# Redesigning an antibody Fv against a four helix bundle protein

The target is the four helix bundle protein from Salmondvirus, possibly one domain of it: MNKLRTQAQARKLWLDFIAFKLELDRVKRPNAAITEMSDKICAMYRAISSEKYKTALKLGEEVLAVSIQYKARYEKDALQFLKLCNLAGEVVRGLKK

The starting antibody Fv, with heavy chain H: and light chain L: each numbered sequentially: VH: QVQLVQSGAEVKKPGSSVKVSCKASGGNFKSDDISWVRQAPGQGLEWMGGIEIYVKMENYAQKFQGRVTITADESTSTAYMELSSLRSEDTAVYYCARTYLRLFDYLGFDIWGQGTMVTVSS VL: DIQMTQSPSTLSASVGDRVTITCRASQSIDNYLAWYQQKPGKAPKLLIYKASNLQSGVPSRFSGSGSGTEFTLTISSLQPDDFATYYCQQDYVTPITFGGGTKVEIK

Here is the predicted structure of the unmutated complex.
Amino acid sequence: MNKLRTQAQARKLWLDFIAFKLELDRVKRPNAAITEMSDKICAMYRAISSEKYKTALKLGEEVLAVSIQYKARYEKDALQFLKLCNLAGEVVRGLKK
Amino acid sequence: QVQLVQSGAEVKKPGSSVKVSCKASGGNFKSDDISWVRQAPGQGLEWMGGIEIYVKMENYAQKFQGRVTITADESTSTAYMELSSLRSEDTAVYYCARTYLRLFDYLGFDIWGQGTMVTVSS
Amino acid sequence: DIQMTQSPSTLSASVGDRVTITCRASQSIDNYLAWYQQKPGKAPKLLIYKASNLQSGVPSRFSGSGSGTEFTLTISSLQPDDFATYYCQQDYVTPITFGGGTKVEIK
Repeated sequence: MNKLRTQAQARKLWLDFIAFKLELDRVKRPNAAITEMSDKICAMYRAISSEKYKTALKLGEEVLAVSIQYKARYEKDALQFLKLCNLAGEVVRGLKK
Repeated sequence: QVQLVQSGAEVKKPGSSVKVSCKASGGNFKSDDISWVRQAPGQGLEWMGGIEIYVKMENYAQKFQGRVTITADESTSTAYMELSSLRSEDTAVYYCARTYLRLFDYLGFDIWGQGTMVTVSS
Repeated sequence: DIQMTQSPSTLSASVGDRVTITCRASQSIDNYLAWYQQKPGKAPKLLIYKASNLQSGVPSRFSGSGSGTEFTLTISSLQPDDFATYYCQQDYVTPITFGGGTKVEIK
């Protein structure tokens, strides 16, 4: 595992994901799956930063599992969410190496 | 728009401590990353450390590890930087800066406080 | 830690000149590099984020390029308002690090 790259990817995922969630909240489109993913991504990022990689991997896999529950109403949201899921997948793959 | 307002200038004696405040307005403080950057007279910018408020994590540059403490108070939207065991070489302008969250466009330090002059002299 | 090496440290130029400042990272930072302008007595001002994106309100004569370890800031035609000190900064990982600065002075 490349620890520096994985930490950087997790940080970027967190920053992008919380920005996505906050925008949904601002436009009155909050979502329970997005909230659950946000909480798990936050916990995963903290775990990576504390070098608790087994805990981080479990949380990352849970993020991907929850992701199937979100169905975007608008194409823009769906495209942005797809990018976020791809970033989450990259973090999980980095943790498995 | 978001603004960062810092506490006023301070004159300190060697060996003492200083605590500089940075009050945020016009944004969502909990999701902010607040950094502290100092600049000695005629010198470059030096990152001291920062706090990721939502994640509740602090990071410090190695040079300041053990002497600097960065905290945040969500109820007042205020970040703090405390530097202990002051020396004359700590004389500098101390800035707080934040990163504004924008999806896929993480912007670096787009908002800076006005700076706080800290003078350390006998 | 990622070290940022900025060159030149000082640059003398005339109004109308094309100015180029370079910044090198000790390891790859992808495109997570910002450029700042600072005038005496003032806080730094963000010019460029993510290596090449122009911050709102910044004149189009400023541009940034590069990825990985080598980055440039270019001012296509220097104006009187552009005499200042410029800093690069990586935002890839903590600790956050700045270049040593480039002072752009009147020739």

The structures and binding effects described here, though plausible, are computed predictions, not measurements.

## Round 1: H:p.Leu101Asn and H:p.Phe104Glu

Outcome of H:p.Leu101Asn with H:p.Phe104Glu, both in CDR-H3: predicted to destabilize the complex with the target severely. H:Leu101 had packed on the target's Leu15; H:Asn101 still did, and its side chain added a hydrogen bond to that residue's backbone. H:Phe104 had packed on the target's Asp16, Gln80, Lys83 and Leu84, with a backbone hydrogen bond to Asp16. H:Glu104 kept only a salt bridge with the target's Lys83. One charge pair probably could not replace that broad packing, though the two changes were not tested apart. The starting design remained the running best.

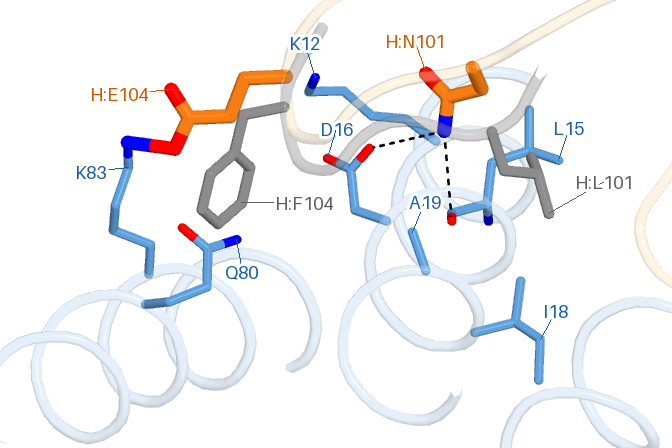
H:p.Leu101Asn and H:p.Phe104Glu near the target's Leu15, Asp16 and Lys83, with old side chains gray, new ones orange and target residues blue. Throughout, dashed lines are the polar contacts of just the one model drawn; a bond that most other predictions lack is treated as absent in the text.

## Round 2: H:p.Val55Pro

In terms of predicted binding, H:p.Val55Pro, in CDR-H2, was neither a gain nor a loss relative to the running best. H:Val55 had packed on the target's Trp14, Cys42, Tyr45 and Arg46, and its backbone had bonded to Arg46. H:Pro55 packed on the target's Ile18 and Cys42 instead. Nearby, H:Glu52 left the target's Tyr45 for Trp14, and H:Met57 also reached Trp14. These new contacts may have offset the lost ones. The change was not carried forward.

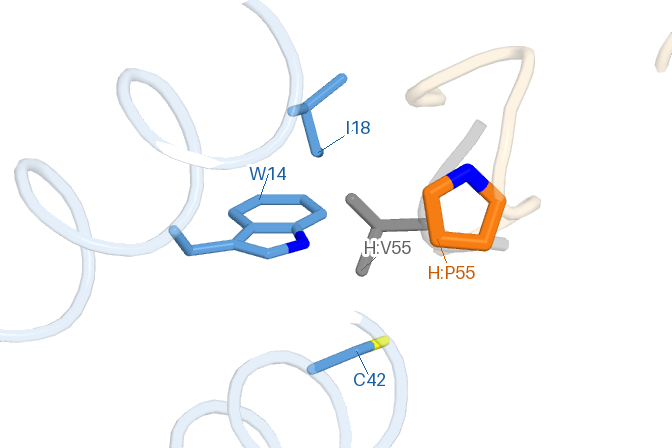
H:p.Val55Pro near the target's Trp14, Ile18 and Cys42, with the old binder laid onto the new pose.

## Round 3: H:p.Leu107Ser

H:p.Leu107Ser, late in CDR-H3: predicted binding improved over the running best. Neither H:Leu107 nor H:Ser107 held a steady contact with the target, so any benefit had to be indirect. Two neighbors did shift: H:Leu103 gained packing on the target's Ala19, and H:Tyr106 traded the target's Arg11 for Lys12. These small moves do not clearly explain the gain. H:Ser107 was carried forward in the new running best.

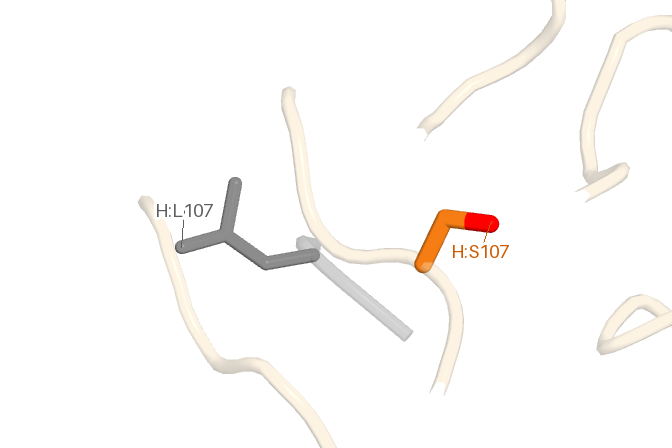
H:p.Leu107Ser, with no target residue close enough to be drawn.

## Round 4: H:p.Phe104Trp

On the matter of H:p.Phe104Trp, predicted binding suffered. H:Trp104 kept everything H:Phe104 had: the backbone hydrogen bond to the target's Asp16 and packing on Asp16, Gln80, Lys83 and Leu84. H:Tyr106 even regained packing on the target's Arg11. The contacts therefore do not explain the loss; perhaps the bulkier ring system fits this site less comfortably. The running best kept its phenylalanine.

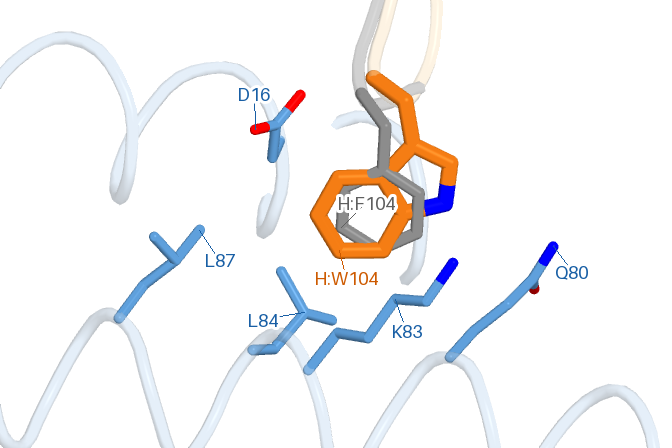
H:p.Phe104Trp near the target's Asp16, Gln80, Lys83, Leu84 and Leu87.

## Round 5: H:p.Arg102Lys and H:p.Phe104Pro

Together, H:p.Arg102Lys and H:p.Phe104Pro left the binder's predicted hold on the target far looser than the running best's. Position 102 mattered little by contact: H:Arg102 had only grazed the target's Asp16, and H:Lys102 only grazed Ala19. At position 104, proline gave up the aromatic packing and the backbone hydrogen bond, merely brushing the target's Asp16 and Ala19. H:Asp105 gained a salt bridge with the target's Lys12, but H:Leu103 lost its packing on Asp16. Losing the aromatic side chain is the likelier cause, though the pair was not separated. Neither change was kept.

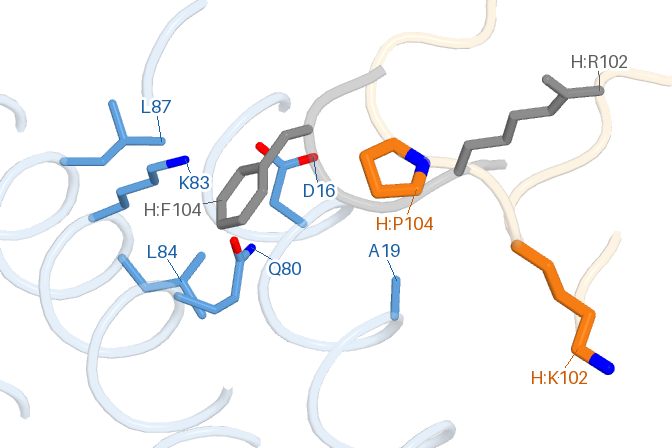
H:p.Arg102Lys and H:p.Phe104Pro near the target's Asp16, Ala19, Gln80 and Lys83.

## Round 6: H:p.Met57Asp and L:p.Val93Ile

Taken together, H:p.Met57Asp and L:p.Val93Ile may well bind the target much less tightly than the running best, by prediction. H:Met57, in CDR-H2, had packed on the target's Tyr45, Arg46 and Ser49. L:Val93, in CDR-L3, had packed on the target's Leu4 and Ala8. The model could not place the variant reliably, so its new contacts cannot be read. Swapping a greasy side chain for a charged one at position 57 is the more drastic change and the likelier culprit, but that is an inference. The running best stood.

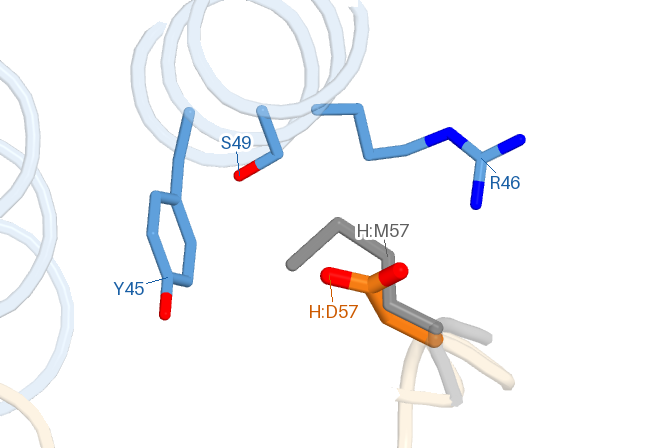
H:p.Met57Asp near the target's Tyr45, Arg46 and Ser49, with the variant laid onto the earlier design's pose.

## Round 7: H:p.Tyr106Arg and L:p.Asp91Asn

Outcome of H:p.Tyr106Arg with L:p.Asp91Asn: predicted to destabilize the complex with the target. H:Tyr106, in CDR-H3, had packed on the target's Lys12 and Leu15; H:Arg106 kept Leu15 but sat close to the like-charged Arg11. L:Asp91, in CDR-L3, had paired with that same Arg11 through a salt bridge and a backbone hydrogen bond. L:Asn91 kept the backbone bond, but a neutral hydrogen bond replaced the salt bridge. Adding positive charge and removing negative charge beside an arginine plausibly hurt, in shares that cannot be divided. Both changes were dropped.

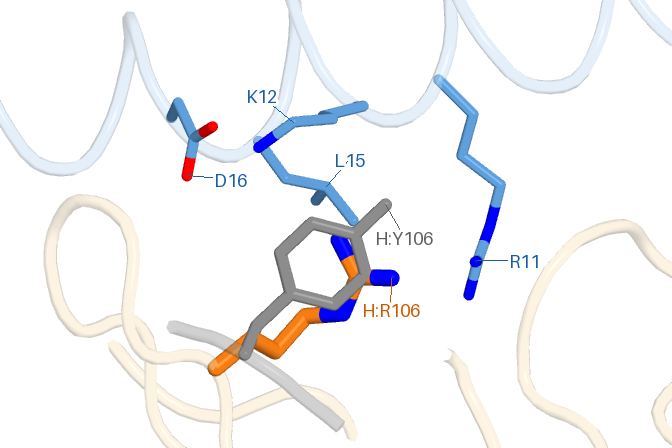
H:p.Tyr106Arg near the target's Arg11, Lys12, Leu15 and Asp16.

## Round 8: H:p.Tyr54Gly and H:p.Tyr106Trp

In terms of predicted binding, H:p.Tyr54Gly with H:p.Tyr106Trp was a large step backward from the running best. H:Tyr54, in CDR-H2, had packed on the target's Trp14, Ile18 and Cys42, while H:Tyr106 had packed on Lys12 and Leu15. No trustworthy placement emerged for the variant, so its contacts say nothing. Glycine has no side chain with which to replace the tyrosine's packing, which may account for part of the loss. The running best was unchanged.

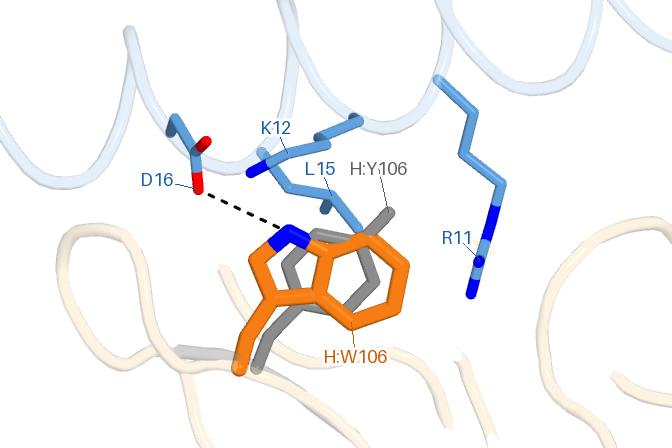
H:p.Tyr106Trp near the target's Arg11, Lys12, Leu15 and Asp16.

## Round 9: H:p.Leu101Ala and L:p.Tyr92Leu

H:p.Leu101Ala with L:p.Tyr92Leu: predicted binding deteriorated versus the running best. H:Leu101 had packed on the target's Leu15 and Ala19; the shorter H:Ala101 reached only Leu15. L:Leu92, in CDR-L3, still packed on the target's Ala8, as L:Tyr92 had. Contacts from H:Tyr54, H:Leu103 and H:Tyr106 also thinned. The smaller side chain at 101 may have loosened the packing, but the pair leaves the cause open. The running best went on without either change.

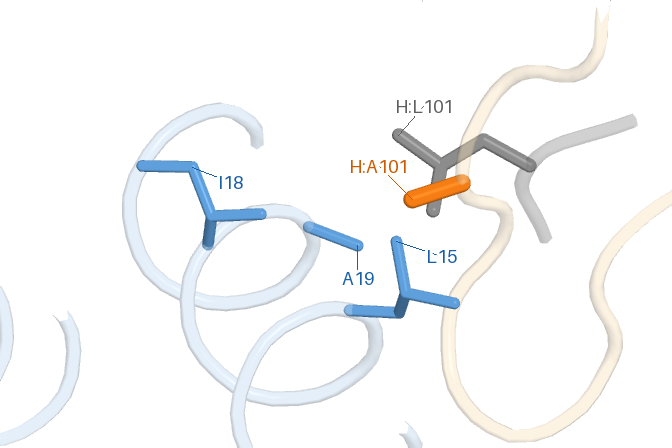
H:p.Leu101Ala near the target's Leu15, Ile18 and Ala19.

## Round 10: H:p.Phe104Gly

On the matter of H:p.Phe104Gly, predicted binding suffered badly. H:Phe104 had supplied packing on the target's Asp16, Gln80, Lys83 and Leu84, plus a backbone hydrogen bond to Asp16. H:Gly104 merely grazed Asp16. H:Leu103 also lost its packing there, while H:Tyr106 moved from the target's Lys12 to Asp16. With no other change involved, the missing aromatic side chain is the natural explanation. H:Phe104 stayed.

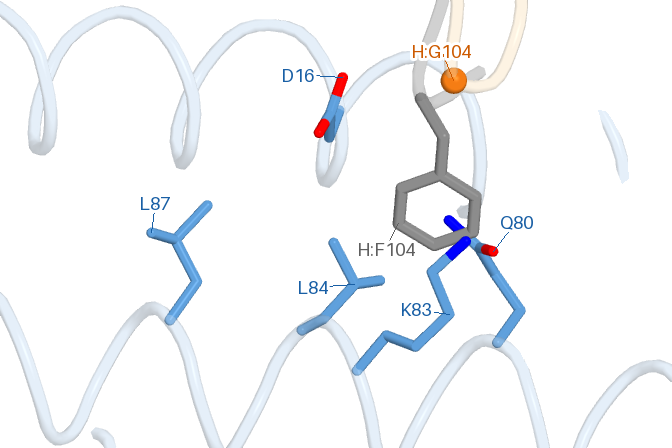
H:p.Phe104Gly near the target's Asp16, Gln80, Lys83, Leu84 and Leu87.

## Round 11: H:p.Leu103Gly and L:p.Tyr32Thr

Together, H:p.Leu103Gly and L:p.Tyr32Thr left the binder's predicted hold on the target far looser than the running best's. H:Leu103, in CDR-H3, had packed on the target's Asp16, Ala19, Phe20 and Gln80; H:Gly103 barely met Ala19. L:Tyr32, in CDR-L1, had packed on and hydrogen-bonded to the target's Lys12; L:Thr32 held no steady contact. H:Phe104 also lost its contacts with Asp16. Both sites lost side-chain contact, so the damage probably has more than one source. The running best held its place.

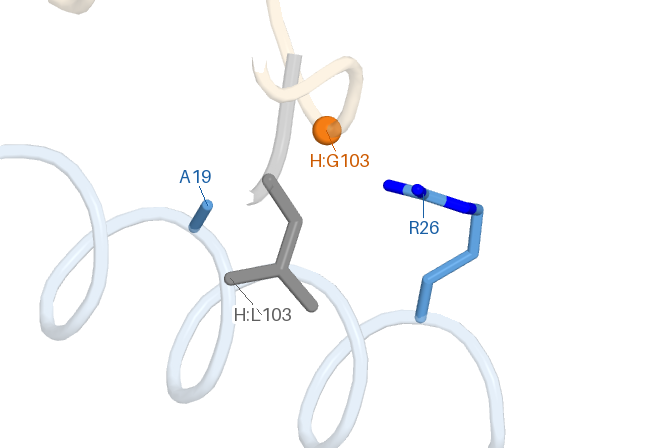
H:p.Leu103Gly near the target's Ala19 and Arg26, with the old binder laid onto the new pose.

## Round 12: H:p.Tyr54Arg

Taken alone, the H:p.Tyr54Arg variant may well bind the target less tightly than the running best, by prediction. H:Tyr54 had packed on the target's Trp14, Ile18 and Cys42. H:Arg54 pointed its contacts elsewhere, packing on the target's Leu22 and forming a salt bridge with Asp25. H:Glu52 meanwhile left the target's Tyr45 for Trp14. The new charge pair apparently did not repay the lost aromatic packing. Tyrosine was retained.

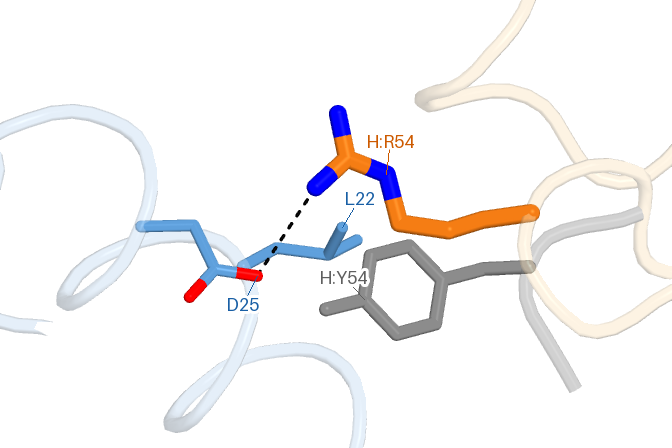
H:p.Tyr54Arg near the target's Leu22 and Asp25, with the old binder laid onto the new pose.

## Round 13: H:p.Tyr100Asp and L:p.Ile96Leu

Outcome of H:p.Tyr100Asp with L:p.Ile96Leu: predicted to stabilize the complex with the target. Position H:100, in CDR-H3, had no steady target contact before or after. Position L:96, in CDR-L3, only grazed the target's Arg11 either way. The visible differences lay nearby: H:Phe104 gained packing on the target's Ala19 and Phe20, and H:Asp105 gained a backbone hydrogen bond to Asp16, while H:Leu101 lost Leu15 and Ala19. A resettled CDR-H3 may be responsible, but neither change can be credited separately. Both entered the new running best.

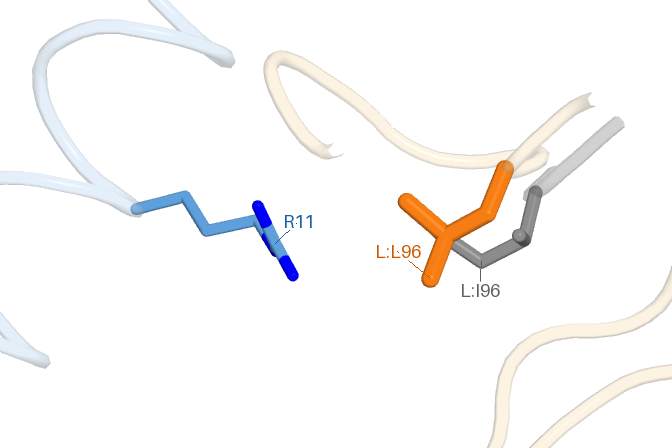
L:p.Ile96Leu near the target's Arg11.

## Round 14: H:p.Tyr106Arg

In terms of predicted binding, H:p.Tyr106Arg, now tested by itself, was a large step backward from the running best. H:Tyr106 had only grazed the target's Lys12 and Asp16. H:Arg106 packed on the target's Leu15 but again lay close to Arg11. Across the interface, H:Glu52 exchanged the target's Tyr45 for a hydrogen bond to Trp14, and H:Tyr54 left Trp14 for Lys21 and Leu22. Repulsion between the two arginines is a plausible cause. The running best kept H:Tyr106.

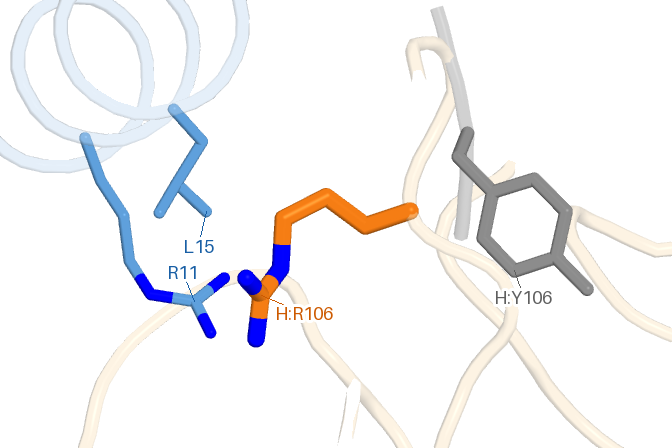
H:p.Tyr106Arg near the target's Arg11 and Leu15.

## Round 15: H:p.Phe104Gly

H:p.Phe104Gly, retried on the newer background: predicted binding deteriorated versus the running best. H:Phe104 now packed on the target's Asp16, Ala19, Phe20, Gln80 and Leu84, whereas H:Gly104 only skimmed Leu15, Asp16 and Ala19. H:Asp105 picked up a salt bridge with the target's Lys12, but L:Tyr32 and L:Asp91 lost their contacts with that lysine. Again, the absent aromatic ring is the likeliest reason. The change was not adopted.

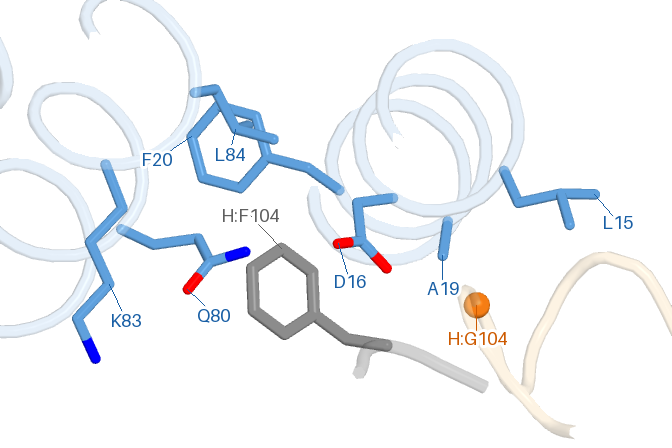
H:p.Phe104Gly near the target's Asp16, Ala19, Phe20, Gln80 and Leu84.

## Round 16: H:p.Glu52Ala and H:p.Tyr106Arg

On the matter of H:p.Glu52Ala with H:p.Tyr106Arg, predicted binding improved. H:Glu52, in CDR-H2, had packed on and hydrogen-bonded to the target's Tyr45; H:Ala52 packed on Trp14 instead. H:Arg106 held no steady contact, and its earlier closeness to the target's Arg11 was gone. H:Ser31 gained packing on the target's Leu22, and H:Tyr54 engaged Lys21. Since H:p.Tyr106Arg alone had fared far worse on this same background, H:Ala52 evidently mattered in its company, perhaps by offering Trp14 a small nonpolar partner. Its effect without H:Arg106 is unknown. Both were carried forward.

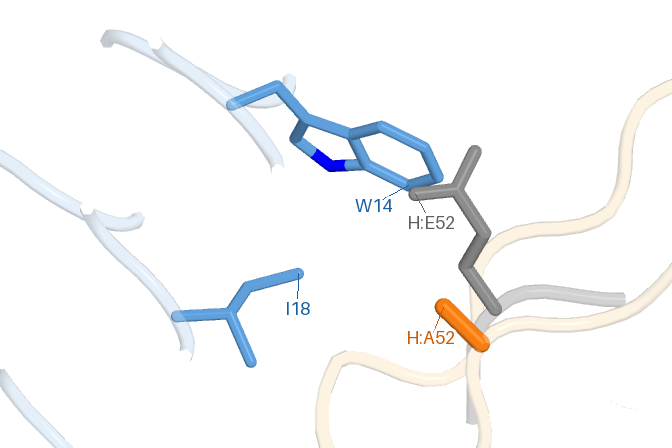
H:p.Glu52Ala near the target's Trp14 and Ile18, with the old binder laid onto the new pose.

## Round 17: H:p.Val55Ser and L:p.Gln27Arg

Together, H:p.Val55Ser and L:p.Gln27Arg left the binder's predicted hold on the target looser than the running best's. H:Val55 had packed on the target's Trp14, Ile18 and Cys42; H:Ser55 kept Trp14, adding a hydrogen bond, but lost the other two. L:Arg27, in CDR-L1, packed on the target's Leu4 just as L:Gln27 had. H:Tyr54 also lost a hydrogen bond to the target's Asp25. Serine's smaller, more polar side chain may suit this nonpolar patch less well, though the pair was not separated. Neither change was accepted.

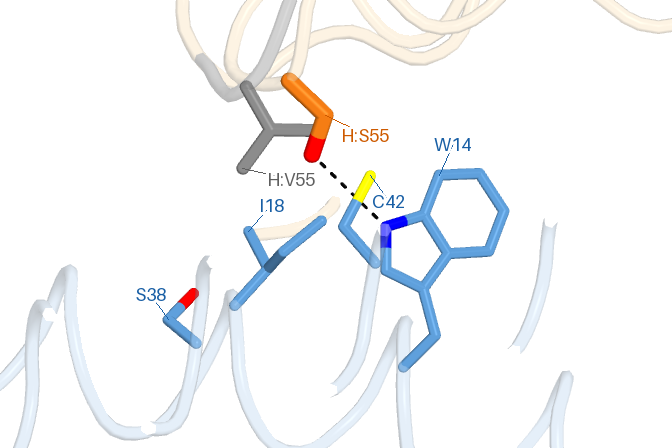
H:p.Val55Ser near the target's Trp14, Ile18, Ser38 and Cys42.

## The overall best design

The best design was the one from round 16, predicted to bind far better than the start. It carries H:p.Glu52Ala, H:p.Tyr100Asp, H:p.Tyr106Arg, H:p.Leu107Ser and L:p.Ile96Leu: VH: QVQLVQSGAEVKKPGSSVKVSCKASGGNFKSDDISWVRQAPGQGLEWMGGIAIYVKMENYAQKFQGRVTITADESTSTAYMELSSLRSEDTAVYYCARTDLRLFDRSGFDIWGQGTMVTVSS VL: DIQMTQSPSTLSASVGDRVTITCRASQSIDNYLAWYQQKPGKAPKLLIYKASNLQSGVPSRFSGSGSGTEFTLTISSLQPDDFATYYCQQDYVTPLTFGGGTKVEIK

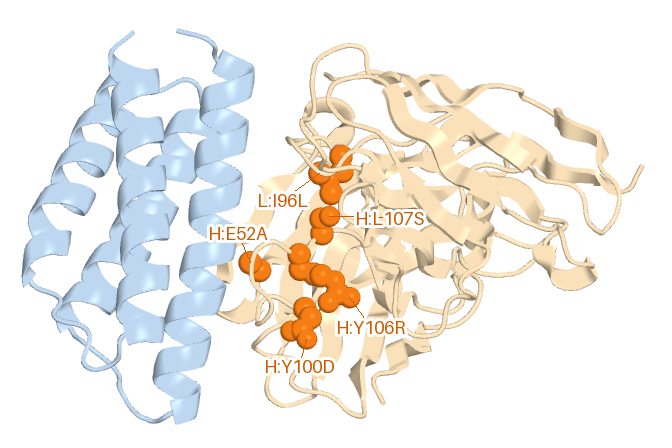
The whole final complex, with the target pale blue, the binder pale orange and the side chains that differ from the start as orange spheres.

## What this target wants from a binder

The predictions favor phenylalanine at H:104 most consistently. It packs around the target's Asp16, Ala19, Phe20 and Gln80, and tryptophan and glycine each did worse there on their own; glutamate and proline failed in pairs.

In CDR-H2, they favor nonpolar or aromatic side chains facing the target's Trp14, Ile18 and Cys42. Tyrosine at H:54 outperformed arginine. Valine suits H:55, although proline once matched it and serine was tested only in a pair. Alanine at H:52 helped alongside H:Arg106. Methionine at H:57, like leucine at H:101 and H:103, looks worth keeping, but the evidence comes from paired changes.

The light chain's favored role is to answer positive charge: L:Asp91 pairs with the target's Arg11, L:Asp30 with Arg5, and L:Tyr32 bonds to Lys12. L:Asp30 was never varied, and the other two only in pairs.

What to avoid, by these predictions, is emptying the H:104 site, trading packing for a lone charge pair, or bringing positive charge up to the target's Arg11. Arginine at H:106 was favored only with H:Ala52, where it stayed clear of that residue. Finally, positions without steady contact still count: serine at H:107 helped by itself, for reasons the contacts leave unclear.